# Reading a Binder Interface on Thymidine Kinase

A tyrosine on a helix of thymidine kinase offers a binder a broad aromatic surface. Around it lie isoleucines, polar helix residues and loops bearing aspartates. We begin with a 73-residue minibinder that brings its strands and a loop to this site.

Target sequence: MGFNGSIQLILGPMFSGKSTELIRLLRRYQLAKYKCNIIKYSKDDRYGNDEFLYTHDKLSIPAISSKTLNEAYSHIIDVDVIGIDEGQFFPDIVNFSESMANIGKIVIIAALDGTYKRSPFNDILQLIPLSEKVIKLNAVCMNCCGEASFSKRISDEKEIEIIGGSEKYKSLCRKCYFMYKE

Starting binder: MRKVTHHIFRYRGYPYVFESDDPRPSLDEFREKGSRIRPANPRASKELSPEELEEALRALEEAEDVIRLESVV

A model of the two together, with the target as the first chain:
């Protein structure tokens, strides 16, 4: 009897609903009696807090904050479906995801595909040829209300990995991305 | 917080994991810690009997495609 793992990518700019889509898919597996867990990125190298994410229908999905995916493995050995939020920040995203899929687990990753400069975000695009499904979500363009595919930083910071919300970033369509002045 | 190494390998085509405190354990350590071998995918792999644990340890020793993950507990 064989077993079949998989990798699914949910890509898109900030504010495109990637985390919501991740939770939606995980809830469907959880309702089908699969054991699910979310791994969230944390810069803090202190690990070990058990957390729960709740859906609006009051279902809870266990969550683990971790700096790397490997460090979280001991807590998810018996998990059937692994959700990974902010996948672009994990240095082991490619190797961990491939390893889990190869042992029959379902891996669903929400991640930014591009930096605010529209360059590939770390190793995340390397997952595309390893994945059974890839979707790229769009946000609503915060300037013209069209389909926004790109994240643009509106703060003065230059670092690639600045965590922030709408105070630092806008999701913009192609036209508005190039017209917007910082 | 304690660091461990998880050795993920196949026994009879199914994935199992051995948890080790030593990243380079000896065969004797594998045999002493065989009770730490468990299904790496419980929906696919079954719990092993005591007799199967020894066979799984030999499979781990001979495996060429072992996945090793350093984790914390």
């Amino acid at each position: 009897m064989g077993f079949n793992g998989s990798i699914q990518l949910i890509l898109g700019p900030m504010f495109s609903g990637k985390s919501t889509e991740l939770i939606r898919l995980l809830r469907r597996y959880q309702l089908a009696k699969y054991k699910c867990n979310i791994i969230k990125y944390s810069k803090d190298d202190r690990y070990g807090n058990d957390e729960f994410l709740y859906t609006h229908d009051k279902l809870s999905i266990p969550a683990i904050s971790s700096k790397t995916l490997n460090e979280a493995y001991s807590h998810i050995i018996d998990v059937d479906v692994i959700g990974i939020d902010e996948g672009q920040f994990f240095p082991d995203i490619v190797n961990f995801s491939e390893s889990m899929a190869n042992i029959g687990k379902i891996v669903i990753i929400a991640a930014l595909d591009g930096t605010y400069k529209r360059s590939p975000f770390n190793d995340i695009l390397q997952l595309i040829p390893l994945s059974e499904k890839v979707i790229k979500l769009n946000a609503v363009c915060m300037n013209c209300c069209g389909e926004a595919s790109f994240s643009k930083r509106i703060s003065d910071e230059k670092e690639i990995e600045i965590i922030g919300g709408s105070e630092k970033y806008k999701s913009l369509c192609r036209k508005c991305y190039f017209m917007y002045k910082e | 917080m304690r660091k461990v190494t998880h050795h993920i390998f196949r026994y009879r085509g199914y994935p199992y994991v051995f948890e080790s405190d030593d990243p380079r354990p000896s065969l004797d350590e594998f045999r002493e810690k065989g009770s730490r071998i468990r299904p790496a995918n419980p929906r696919a792999s079954k719990e092993l009997s005591p007799e199967e644990l020894e066979e799984a340890l030999r499979a781990l020793e001979e495996a060429e495609d072992v996945i090793r993950l350093e984790s914390v507990v």

The structures here are computed, so every effect on binding is a prediction, not a measurement. Each candidate makes replacements in the best binder so far, called the template, and is judged against it.

## 1. R38H

If R38H were adopted, would it be worth keeping for binding purposes?

Result: No, predicted binding declines sharply. The binder's loop residue R38 lies against target I77, whereas histidine finds no steady partner. Binder Y14 and P15 also lose touch with target F3. The shorter side chain probably lacks the reach to hold this loop against the target.

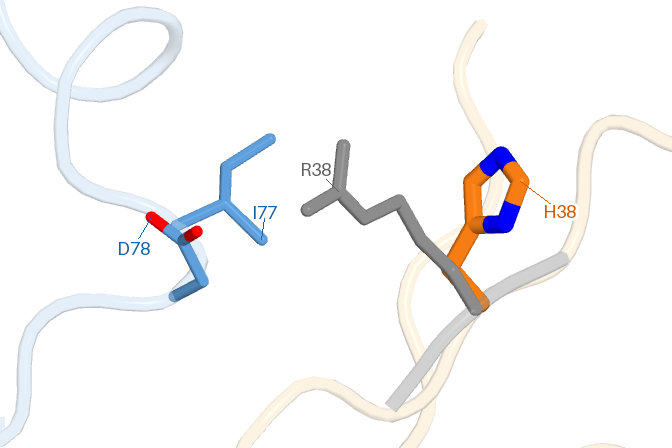
R38H near target I77 and D78, with the old side chain gray, the new one orange and target residues blue. Here and below, any dashes link polar atoms that lie close in one sampled model; the text goes by what most predictions agree on, which may be fewer bonds.

## 2. P15I

In which direction does P15I push binding?

Result: Downward, in the prediction. On the binder's second strand, P15 touches target F3 and I103; isoleucine keeps only I103. Binder Y14, R38 and A40 lose contacts too, suggesting that proline's rigid ring helps position the wider interface.

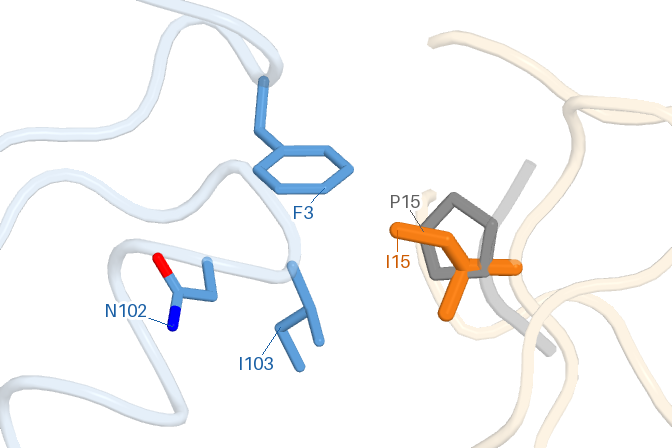
P15I with target F3, N102 and I103.

## 3. N41G/R43I

True or false: with N41G/R43I, the binder no longer binds the target as well as the template.

Result: True, it is predicted to bind less well. In the binder's loop, N41 hydrogen-bonds to the backbone of target I103 and G104, while R43 rests on target Y34 and forms a salt bridge with D80. Glycine merely grazes I103, and isoleucine contacts F3 instead. Losing these polar links plausibly hurts, though the blame cannot be divided.

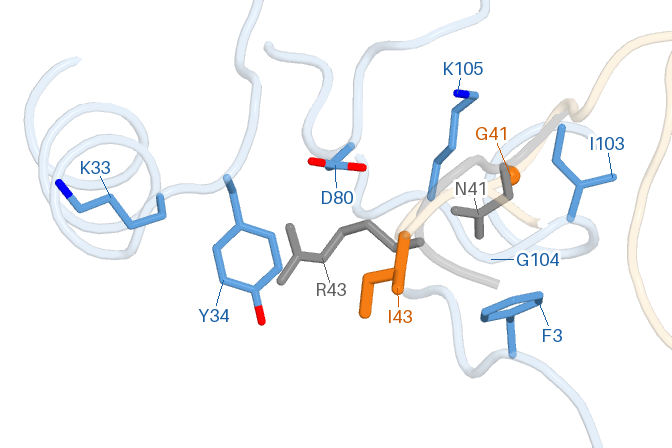
N41G/R43I with target F3, Y34, D80, I103 and G104.

## 4. R38N/A40R

Would R38N/A40R be worth keeping?

Result: No, predicted binding falls steeply, and the model cannot place the binder with confidence. In the template, R38 meets target I77 and the backbone of A40 hydrogen-bonds to target K105. Shortening the first residue or crowding the loop at the second could each be responsible.

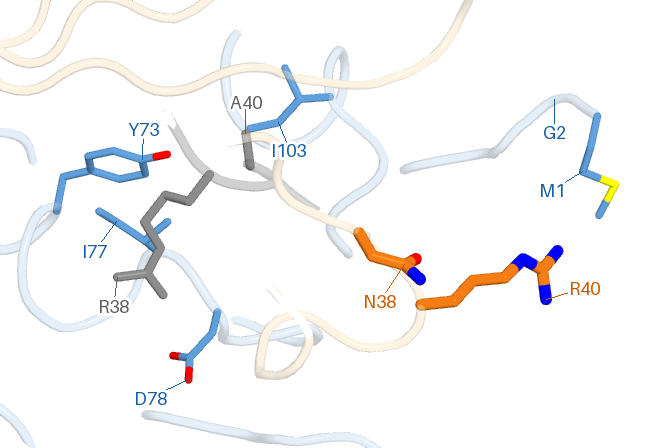
R38N/A40R laid onto the template's pose, near target Y73, I77, D78 and I103.

## 5. H6R/V17I

Which way does H6R/V17I move binding?

Result: Far downward in the model, with no reliable binding arrangement. H6, on the binder's first strand, sits against target Y73 and S74; V17, on the second, only brushes Y73 and I77. Exchanging a ring for a flexible charge while enlarging the valine may spoil the fit around Y73.

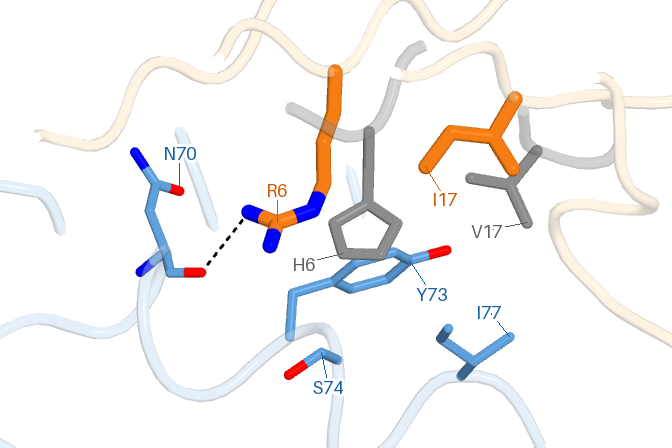
H6R/V17I with target N70, Y73, S74 and I77.

## 6. R10Y

True or false: R10Y leaves the binder weaker than the template.

Result: True, predicted binding is weaker. R10, on the binder's first strand, touches target F3 and hydrogen-bonds to the backbone of N102. Tyrosine preserves the bond but loses F3. That bond alone is apparently not enough, and a stiff ring may fit less well than a flexible chain.

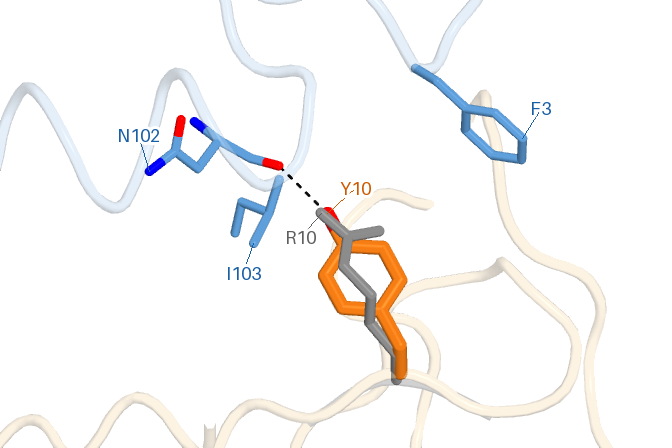
R10Y with target F3, N102 and I103.

## 7. P15V/V72R

If P15V/V72R were adopted, would binding benefit?

Result: No, it is expected to decline. Valine at binder position 15 keeps target I103 but loses F3, just as isoleucine does. On the third strand, V72 nestles against target Y47 and E71 and makes backbone hydrogen bonds with E71 and S74. Arginine hardly reaches Y47 or E71, despite a charge that could complement the glutamate. Either loss could matter.

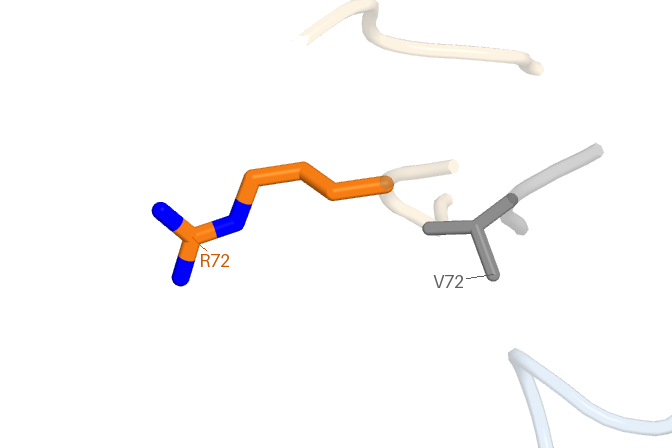
V72R, with the old binder laid onto the new pose and no target residue close enough to draw.

## 8. R10K/A44T

In which direction does R10K/A44T push binding?

Result: Nowhere; predicted binding stays about level, and the template is retained. Lysine gives up arginine's contacts with target F3 and N102 and touches target M1 instead. In the binder's loop, threonine loses alanine's contact with F3. These contacts seem dispensable here, perhaps because lysine remains long, flexible and positive.

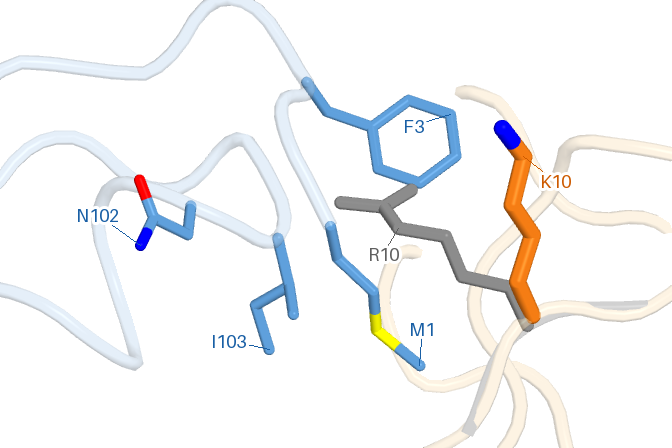
R10K with target M1, F3, N102 and I103.

## 9. G13Y/S71T

True or false: with G13Y/S71T, the binder falls short of the template.

Result: True, it is predicted to bind far less well, and its placement becomes uncertain. The binder's loop residue G13 only skims target F3. S71, on the third strand, hydrogen-bonds to the backbone of target N70, E71 and S74 and to the S74 side chain. Threonine's extra methyl might crowd this network, or tyrosine might distort the glycine loop.

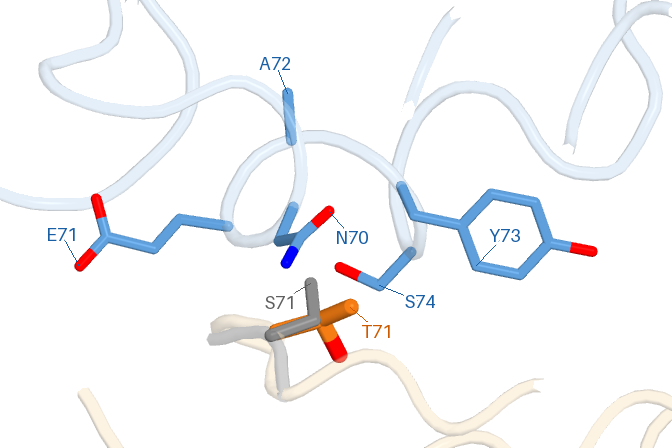
S71T with target N70, E71, A72, Y73 and S74.

## 10. P42R/V72I

Would P42R/V72I be worth adopting?

Result: Yes, predicted binding improves, and this candidate becomes the template. The binder's loop residue P42 simply rests on target D78. Arginine lies along D78 and D80, hydrogen-bonds to the D78 backbone and forms a salt bridge with D80, a natural match for an acidic patch. I72 keeps valine's packing on target Y47 and E71, while its backbone bonds to Y47 in place of E71 and S74. The credit belongs to the pair.

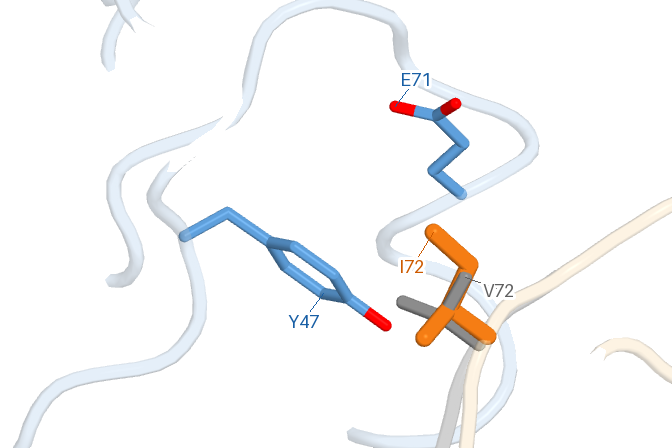
V72I with target Y47 and E71.

## 11. N41Y/A44Y

Where does N41Y/A44Y take binding?

Result: Downward, according to the model. Binder Y41 trades asparagine's bond to the target I103 backbone for one to D80, and touches G104 and K105. Binder Y44 keeps target F3 and adds G104. Meanwhile, binder I8, R38 and A40 lose their holds on target I103, I77 and K105, respectively. The bulky rings may win local contacts by displacing useful ones.

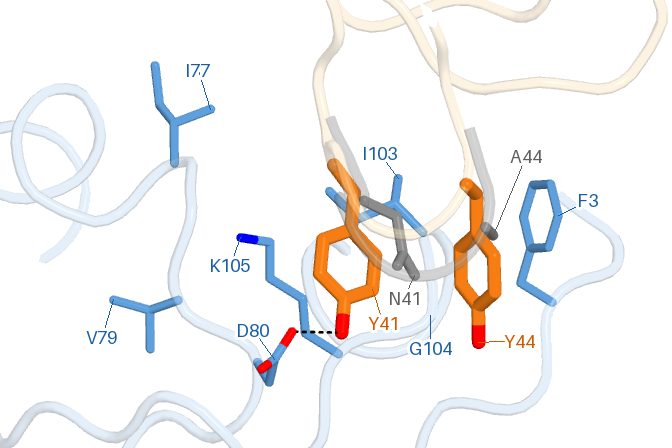
N41Y/A44Y with target F3, D80, I103, G104 and K105.

## 12. H6Y

True or false: with H6Y, the binder no longer matches the template's binding.

Result: False; it is predicted to bind better, and H6Y joins the template. Histidine touches target Y73 and hydrogen-bonds to S74. Tyrosine gives up that bond but spreads across Y73, S74 and I77. Binder I72 gains a backbone bond to S74 as S71 loses a bond to that serine. The larger ring likely covers this face of the helix more fully.

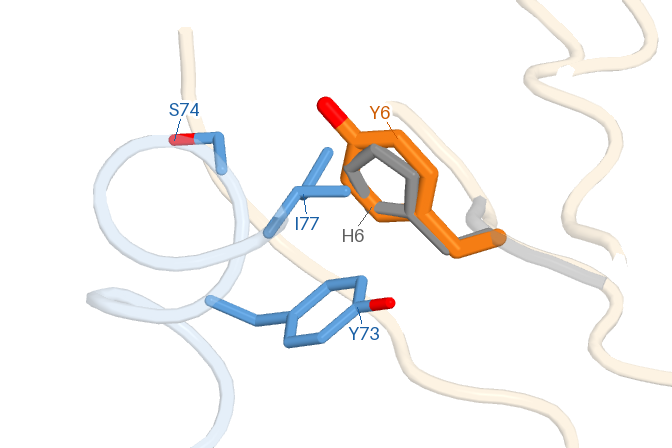
H6Y with target Y73, S74 and I77.

## 13. R38N/R43N

If R38N/R43N were adopted, would it be worth keeping?

Result: No, modelled binding declines. In this template, R38 touches target I77 and forms a salt bridge with D78; asparagine does neither. Binder N43 hydrogen-bonds to target D80 but gives up arginine's packing on Y34 and D80, and binder R42 stops packing on D80 too. Short, neutral side chains seem poor substitutes beside these aspartates.

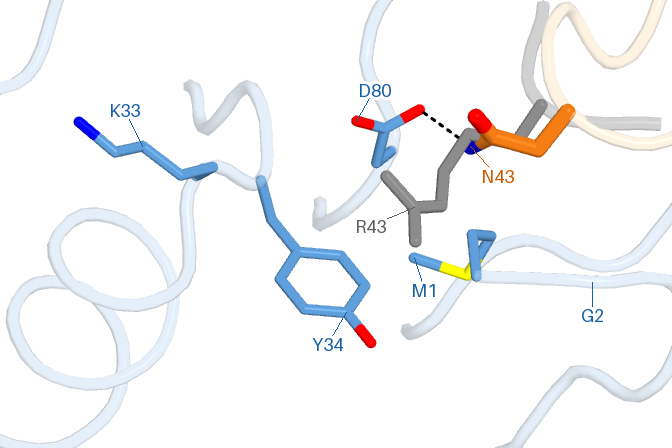
R43N with target K33, Y34 and D80.

## 14. Y6L/I72V

In which direction does Y6L/I72V push binding?

Result: Downward, by prediction. Binder L6 retains target Y73 and S74 but loses I77, which binder V17 now touches. V72 keeps isoleucine's contacts with target E71 and S74, adding Y47 and a backbone bond to H75. The lost ring is a reasonable suspect, but the paired replacements leave that unproven.

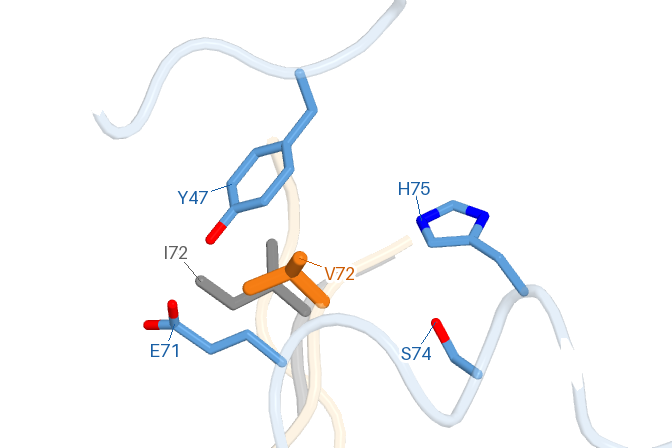
I72V with target Y47, E71, S74 and H75.

## 15. I72S

True or false: I72S makes the binder less effective than the template.

Result: True, its expected binding is weaker. Isoleucine presses against target E71 and bonds through its backbone to S74; serine only grazes E71. Binder Y6, R42 and S71 also lose contacts. A branched, nonpolar side chain here probably steadies more than its own corner.

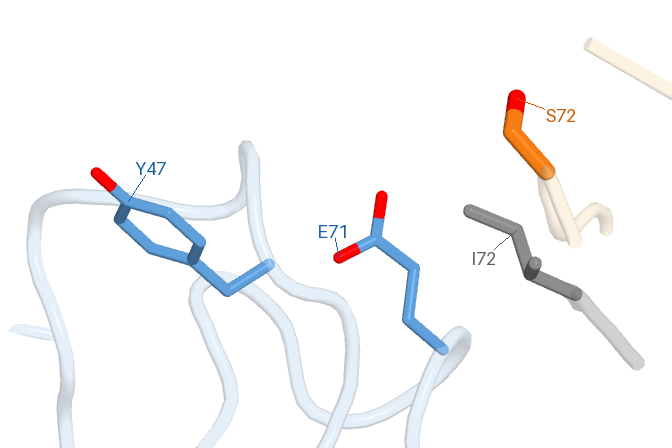
I72S with target Y47 and E71.

## 16. R10H/P39W

Would R10H/P39W earn a place in the binder?

Result: No, predicted binding drops sharply. Histidine loses arginine's bond to the target N102 backbone and scarcely meets N102 or I103. In the binder's loop, tryptophan, like proline, only brushes target I77, and now D78 too, while neighboring R38 loses its salt bridge to D78. Either a ring at 10 or a loop disturbed at 39 could contribute.

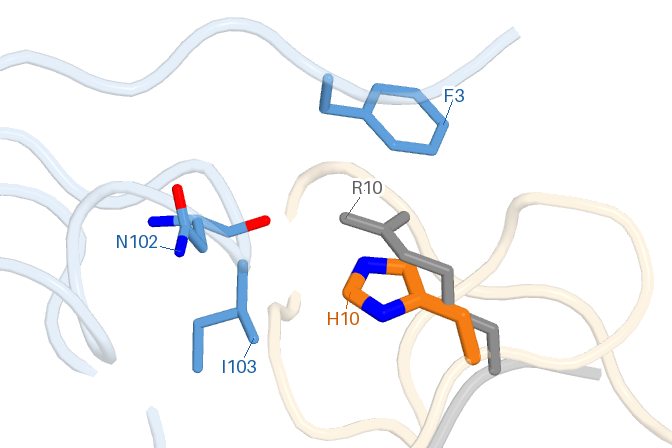
R10H with target F3, N102 and I103.

## 17. F18L/L69I

Which way does F18L/L69I move binding?

Result: Upward in the prediction, so both replacements are kept. Binder position 18, on the second strand, has no steady target contact before or after. On the third strand, I69 touches target N70 and Y73 just as leucine does. The contacts do not explain this gain.

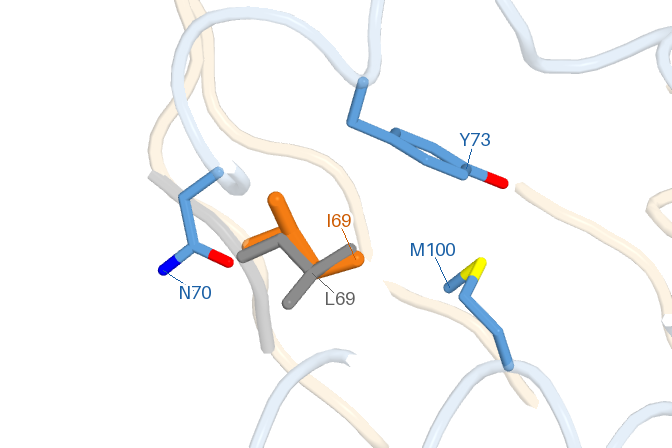
L69I with target N70, Y73 and M100.

## What this target wants

The best design carries H6Y/F18L/P42R/L69I/V72I. It is predicted to bind far better than the starting binder, with a confidently modelled interface.

Final binder: MRKVTYHIFRYRGYPYVLESDDPRPSLDEFREKGSRIRPANRRASKELSPEELEEALRALEEAEDVIRIESIV

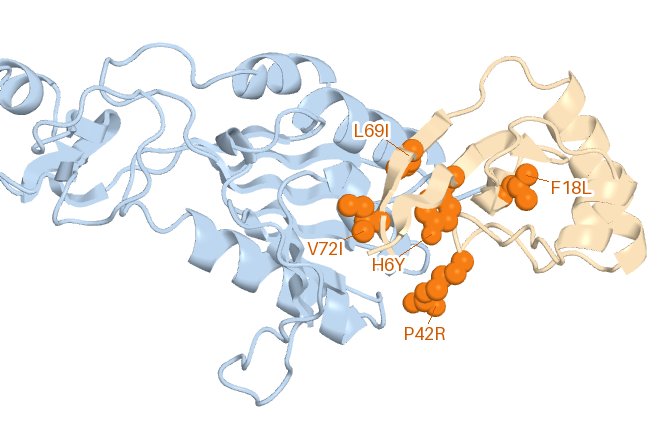
The final complex, with the target pale blue, the binder pale orange and side chains that differ from the start as orange spheres.

The predictions favor covering target Y73 with binder Y6, I8 and I69, with the tyrosine extending to target I77. They favor proline at binder position 15 beside target I103, and a branched, nonpolar residue at 72 against target Y47 and E71. Binder S71 ties into the helix backbone, and its only replacement fares badly, albeit in a pair.

Along the target's I77, D78 and D80, the predictions favor arginines at binder positions 38, 42 and 43, with A40 and N41 supplying hydrogen bonds to target K105 and I103. Binder position 10 appears to suit a long, positive side chain.

They disfavor shortening the loop arginines, placing rings at 10, adding tyrosines at 41 and 44 together, and putting serine at 72. Much of this evidence comes from paired replacements, so the firmest predicted preferences are those tested alone: Y6, R10, P15, R38 and I72.